Target, an anti-sigma-factor antagonist from Streptomyces: MISAVPSPDDAEPPAAVPVVAEFERSGCWVVQAQGALDSDTVDPLYLAMWQAAACHDVVVLDAGAVTFGDSSFLGLLIQVHQQTRLRIAAPGTALRRLFSMAGVDAVLECHPTLEEALAAPR

Starting antibody Fv, with heavy (HC) and light (LC) chains each numbered sequentially: VH: QVQLVQSGAEVKKPGSSVKVSCKASGYTDKYSIFSWVRQAPGQGLEWIGGIQDFAGIANYNAKFQGRVTITVDKSTTTAYMELSSLRSEDTAVYFCARDWSPLGIYSLGVWGQGTTVTVSS VL: DIQMTQSPSSLSASVGDRVTITCKASQSIGFSLAWYQQKPGKAPKFLIYAASKLDSGVPDRFSGSGSGTDFTLTISSLQPEDFATYFCQQYYRKPITFGQGTKLEIK

Co-folded model of the target and the binder:
């Protein structure tokens, strides 16, 4: 008789830190984000991006690991865009849909990869 | 239903400073921005700067940089604008305004009543 | 800086008239444009955001249109309370800038 094996579905994933890293590269300040970004999770990214906008002429959000964004996240991006030159690197399908539905794809500067965002002319 | 109430009129001498307050009451979005806009007599509107409450980070029209300081007291939801080295051309009505959020559209949805600042000897 | 130029600077009209006010940006601002109404001695009143979306409680005789550099405010049938100064404003990027205003007077 074989005992029940614990289901791996019972494991709770570790909490994701919304800001993975910040660094300078190619004259840009890069903020690397991850995970689902909403009103419950976005605050560390909010602070990092506003501080970056206050200190740097070009801020690149590396969004390659961002899986979801809501109106709080979108509001952050619009505010930062108004303060400094903001580039969004590697937005996934969910983020591109968010930008399109909100009608801000003409406002936000998106690039398919981090390398392209870093290389873009001012 | 947010309301913005500003401090009262000020008469100042050239070279002095003025500090205007703007208290928000009622519901405001956590990520809202206070803006300061002035209007000289018979003139249009001029943006001075603003502050994001949550981050506590101000930004300024370059025309005023070096003479203006914008701050916020998060506990009372009150913004302050201090303008130094006053000159006669600073005579204006000073408005605070707050954007309507949550969508991050940064238009000036709510305005204070204005504060008249008169600079004369 | 993004300059906002309104036209005309003033106009006279009668109750019931249709009026049009234009606003031109010195560079593309997408839809990041607001319209305000201001009466003497009062703060500006928010009317329109995103070039065409009416704020809550604004009468539907007000409408906005345009994108990029060219924008229009229209009042389809003037009411006595509509005589005021109107301002456009870009919020695309700091410094936030306003048009010089259009004074709408009773004929």

All structures and binding changes described here were computed by a model, and none was measured.

The first design made the edit HC I57E, after which the binder was predicted to bind far more loosely than the starting Fv. The CDR-H2 isoleucine had rested against W50 and Q51 on a target helix, and with glutamate the binder could not be placed reliably. A charged group was probably a poor substitute for hydrocarbon beside the tryptophan ring. The start remained the running best.

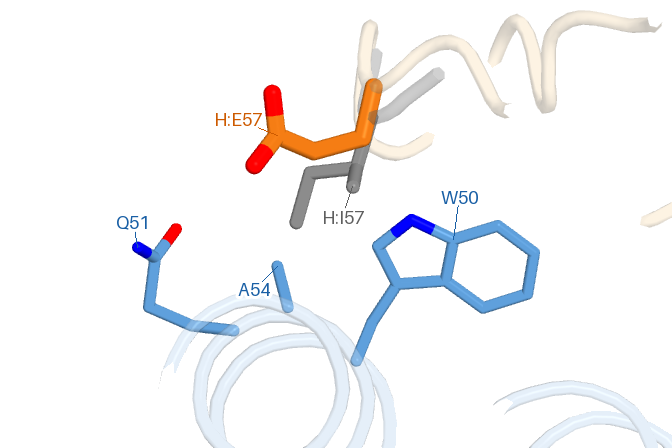
HC I57E, with the old side chain in gray, the new one in orange, and target W50, Q51 and A54 in blue. Throughout, dashed lines are the polar contacts of just the one model drawn; the text follows the consensus of the predictions, so the two can differ.

For HC Y106A, the computed change in binding was negligible. The CDR-H3 tyrosine had leaned on target Q82, which alanine only grazed, so the ring's contact appeared to contribute little. The edit was not kept.

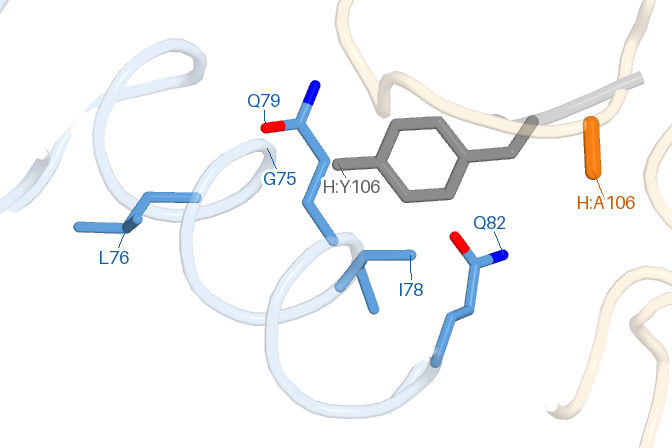
HC Y106A beside target I78, Q79 and Q82.

When HC F54N/Y106S was modeled, the complex was strongly destabilized, and the pair was dropped. HC F54 had covered target D43, Y46 and L47, while HC Y106 had met Q82; the edited binder had no dependable placement. Since alanine had been tolerated at HC 106, trading the phenyl ring at HC 54 for a small polar amide was the likelier cause, though neither edit was tested alone.

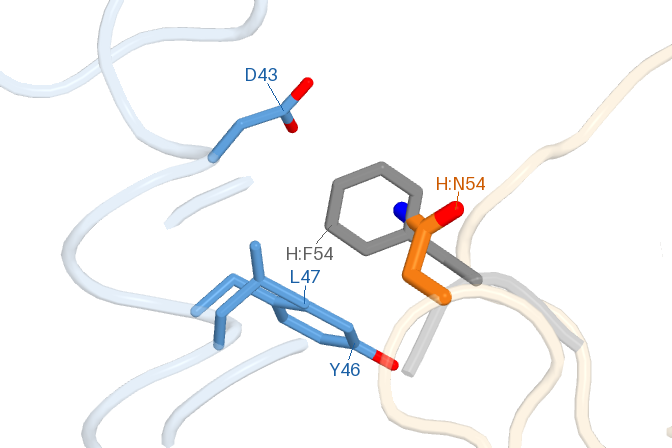
HC F54N with target D43, Y46 and L47.

After HC Y31L, the binder was expected to bind much more loosely than the running best. Leucine preserved this CDR-H1 position's contact with target Y46 and its backbone hydrogen bond to Q79, but had no hydroxyl to bond with D43. HC I57 also lost touch with target Q51. Hydrophobic bulk alone apparently could not replace tyrosine's ring and polar tip.

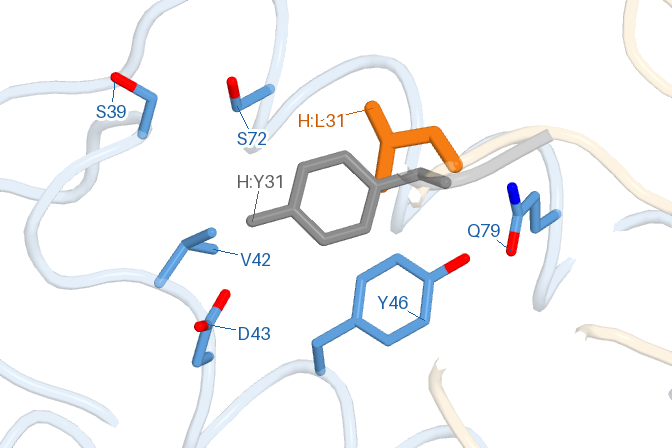
HC Y31L among target V42, D43, Y46 and Q79.

The predicted effect of HC K30L was a decrease in binding. Lysine had formed a salt bridge from CDR-H1 to target D43, whereas the uncharged leucine found no lasting partner. This suggested that the charge pair mattered, and the lysine stayed.

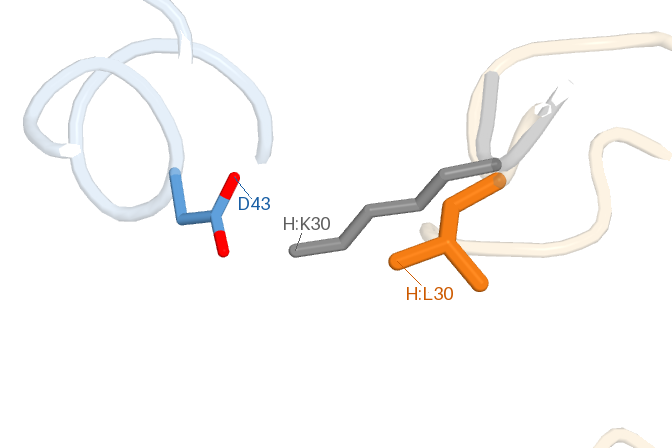
HC K30L next to target D43.

Modeling HC I33H/LC R93L gave a less stable complex than the running best. In CDR-H1, histidine kept isoleucine's contact with target W50 but lost the one with Q79. In CDR-L3, leucine lay against target H81 without the hydrogen bond that arginine had made to it. Either edit, or both, could have been responsible.

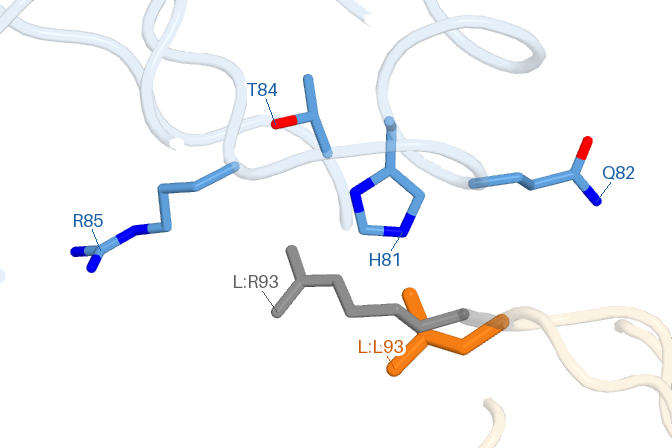
LC R93L near target H81, Q82, T84 and R85.

With HC Q52I/Y106H, the binder was predicted to hold the target far more loosely, and neither edit was retained. HC Q52 had sat against target W50 and HC Y106 against Q82, but the new arrangement was too uncertain to read contacts from. Given the earlier tolerance at HC 106, a branched, nonpolar isoleucine may have fitted badly where CDR-H2 had offered a flexible amide. Harm from the histidine could not be excluded.

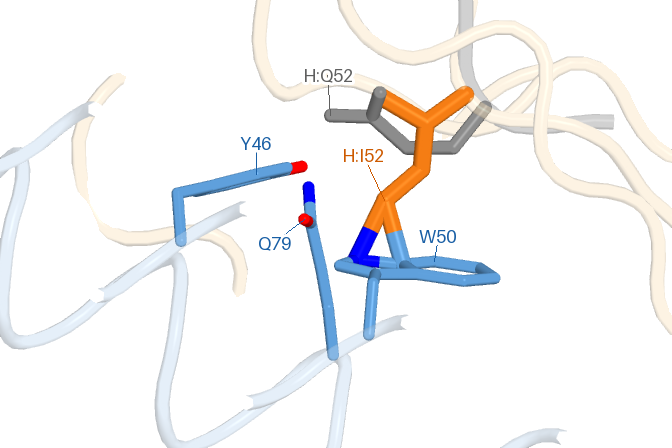
HC Q52I with target Y46, W50 and Q79.

For HC N59L/LC R93T, computed binding fell below that of the running best. The CDR-H2 asparagine had hydrogen-bonded to target Q83, and leucine replaced that bond with packing against W50 and Q83. On the LC, threonine bonded to the backbone of target Q82, where arginine had bonded to H81. The new contacts seemed not to repay the lost ones, although the cost could not be divided between the edits.

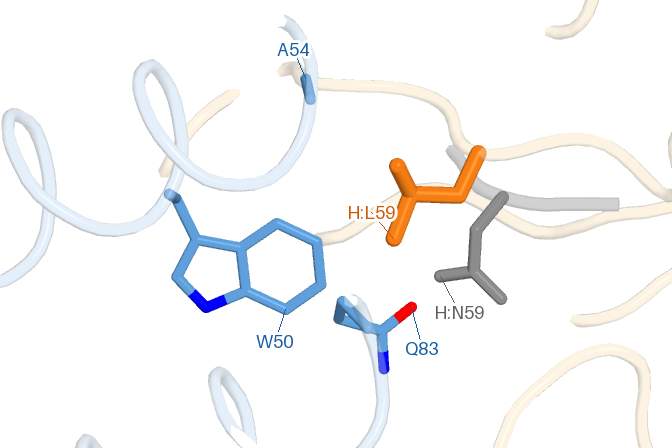
HC N59L beside target W50, A54 and Q83.

When HC Y31V/I57L was modeled, the complex was greatly destabilized, leaving the start as the running best. No trustworthy binding geometry emerged. Valine could not supply the hydrogen bond from HC Y31 to target D43, a plausible cause in view of HC Y31L. Leucine at HC 57 retained the hydrophobic character that had faced target W50 and Q51, but its own effect was unknown.

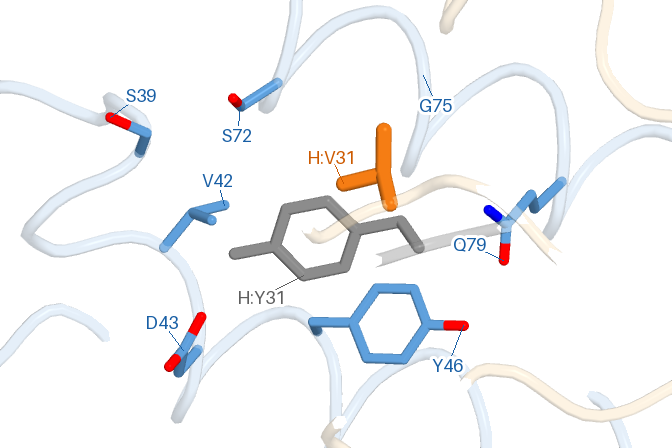
HC Y31V among target V42, D43, Y46 and Q79.

After LC R93S, looser binding was predicted, and arginine was retained. The short serine lost the hydrogen bond to target H81 and only brushed Q82. This single edit suggested that arginine's reach or charge was useful, and that its removal may have contributed in the earlier leucine and threonine designs.

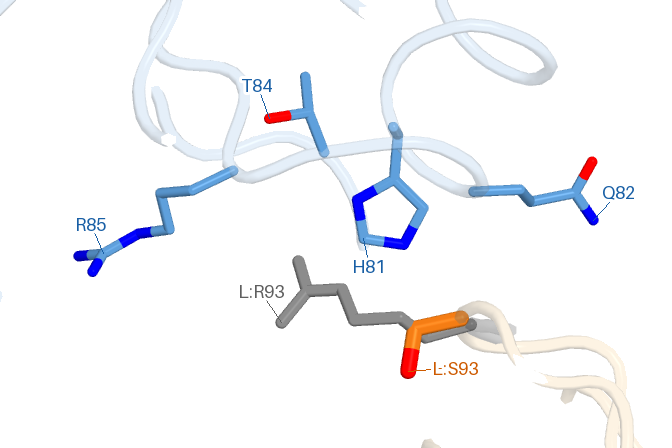
LC R93S near target H81, Q82, T84 and R85.

The computed result for HC F54K was a large decrease in binding relative to the running best. Lysine still lay along target D43 and Y46 and even added a salt bridge to D43, but it lost phenylalanine's contact with L47. As the asparagine design had hinted, a broad nonpolar face seemed to suit this patch better than a polar group, even one of complementary charge.

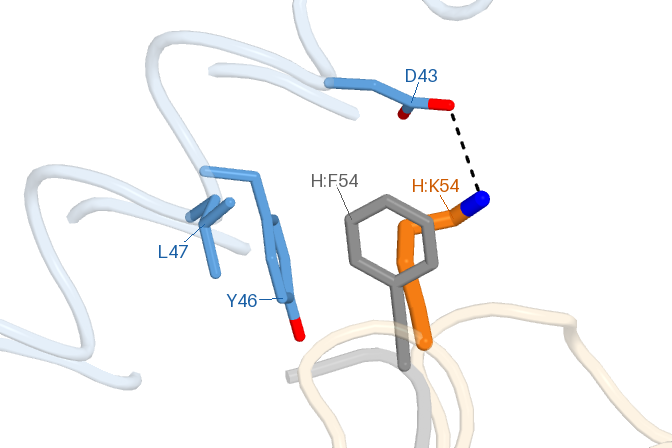
HC F54K with target D43, Y46 and L47.

In the model of HC I57W/LC Y92S, the complex was destabilized, so the pair was set aside. Tryptophan kept the contacts with target W50 and Q51 and reached A54 as well. In CDR-L3, serine preserved the backbone hydrogen bond to target H81 but gave up tyrosine's packing against H81 and V107. The bond from LC R93 to target H81 also disappeared. The LC losses offered a reasonable explanation, but the bulky tryptophan was never assessed separately.

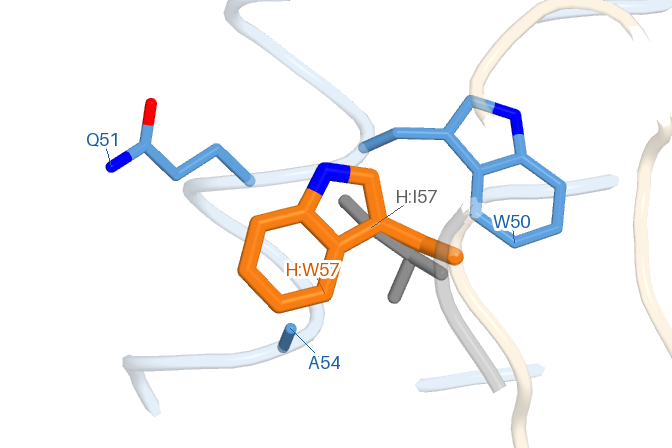
HC I57W beside target W50, Q51 and A54.

After HC I33E, the binder was predicted to bind more tightly, and this design became the running best. Glutamate stayed against target W50 and lost isoleucine's contact with Q79. Elsewhere, HC Y31 gained a backbone hydrogen bond to target Y46, while LC R93 lost its bond to target H81. A small adjustment of CDR-H1 may have helped, but glutamate itself formed no new bond to the target, and the contacts did not clearly explain the gain.

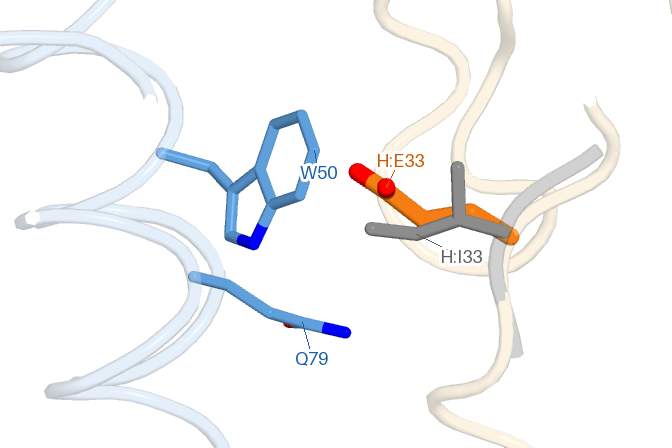
HC I33E with target W50 and Q79.

For HC A55V/LC Y91N, added on top of HC I33E, the predicted change was a further increase in binding, and both edits were carried forward. In CDR-H2, alanine had touched only target W50, whereas valine spanned Y46, L47 and W50. In CDR-L3, asparagine kept tyrosine's backbone hydrogen bond to target Q82. HC N59 also gained packing against target Q83. Fuller coverage of the hydrophobic patch was a plausible reason, but neither edit could be credited alone.

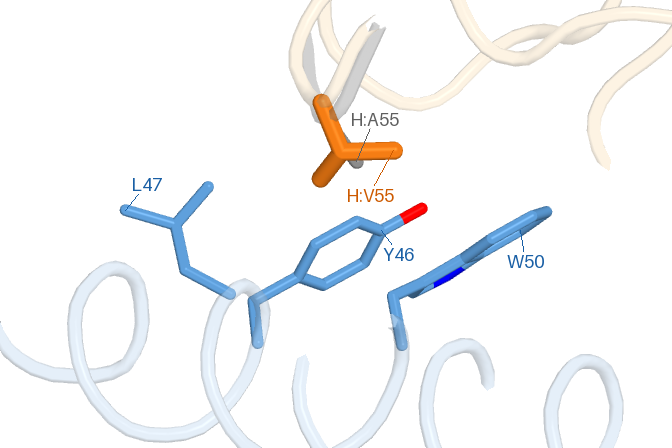
HC A55V with target Y46, L47 and W50.

The best design overall carried HC I33E/A55V and LC Y91N, and its interface was predicted with confidence: VH: QVQLVQSGAEVKKPGSSVKVSCKASGYTDKYSEFSWVRQAPGQGLEWIGGIQDFVGIANYNAKFQGRVTITVDKSTTTAYMELSSLRSEDTAVYFCARDWSPLGIYSLGVWGQGTTVTVSS VL: DIQMTQSPSSLSASVGDRVTITCKASQSIGFSLAWYQQKPGKAPKFLIYAASKLDSGVPDRFSGSGSGTDFTLTISSLQPEDFATYFCQQNYRKPITFGQGTKLEIK

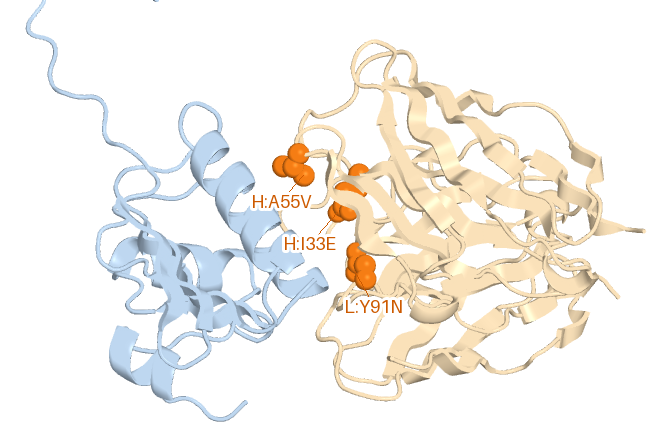
The whole final complex, with the target in pale blue, the binder in pale orange, and side chains that differ from the start as orange spheres.

Taken together, the predictions favored a binder that covered the target's helical patch of Y46, L47 and W50 with nonpolar CDR-H2 side chains: an aromatic ring at HC 54, isoleucine at HC 57 and, in the best design, valine at HC 55. At neighboring target D43, they favored a positive charge at HC 30 and a hydrogen-bonding tyrosine at HC 31. Polar residues also had a place around target W50, where glutamate improved on isoleucine at HC 33 and glutamine was retained at HC 52.

Around target H81 to T84, the favored design used backbone hydrogen bonds from LC N91, LC Y92 and LC K94, together with a long arginine at LC 93. It also kept the ring at LC 92 against target H81 and V107, and the amide at HC 59 bonded to target Q83. The evidence for those last side chains, as for HC 52 and HC 55, came only from paired edits. HC 106 tolerated trimming to alanine.

The predictions argued against lysine at HC 54, glutamate at HC 57, aliphatic replacements at HC 30 or HC 31, and shorter side chains at LC 93. They also cautioned against giving up hydrophobic coverage at HC 54 for an extra salt bridge.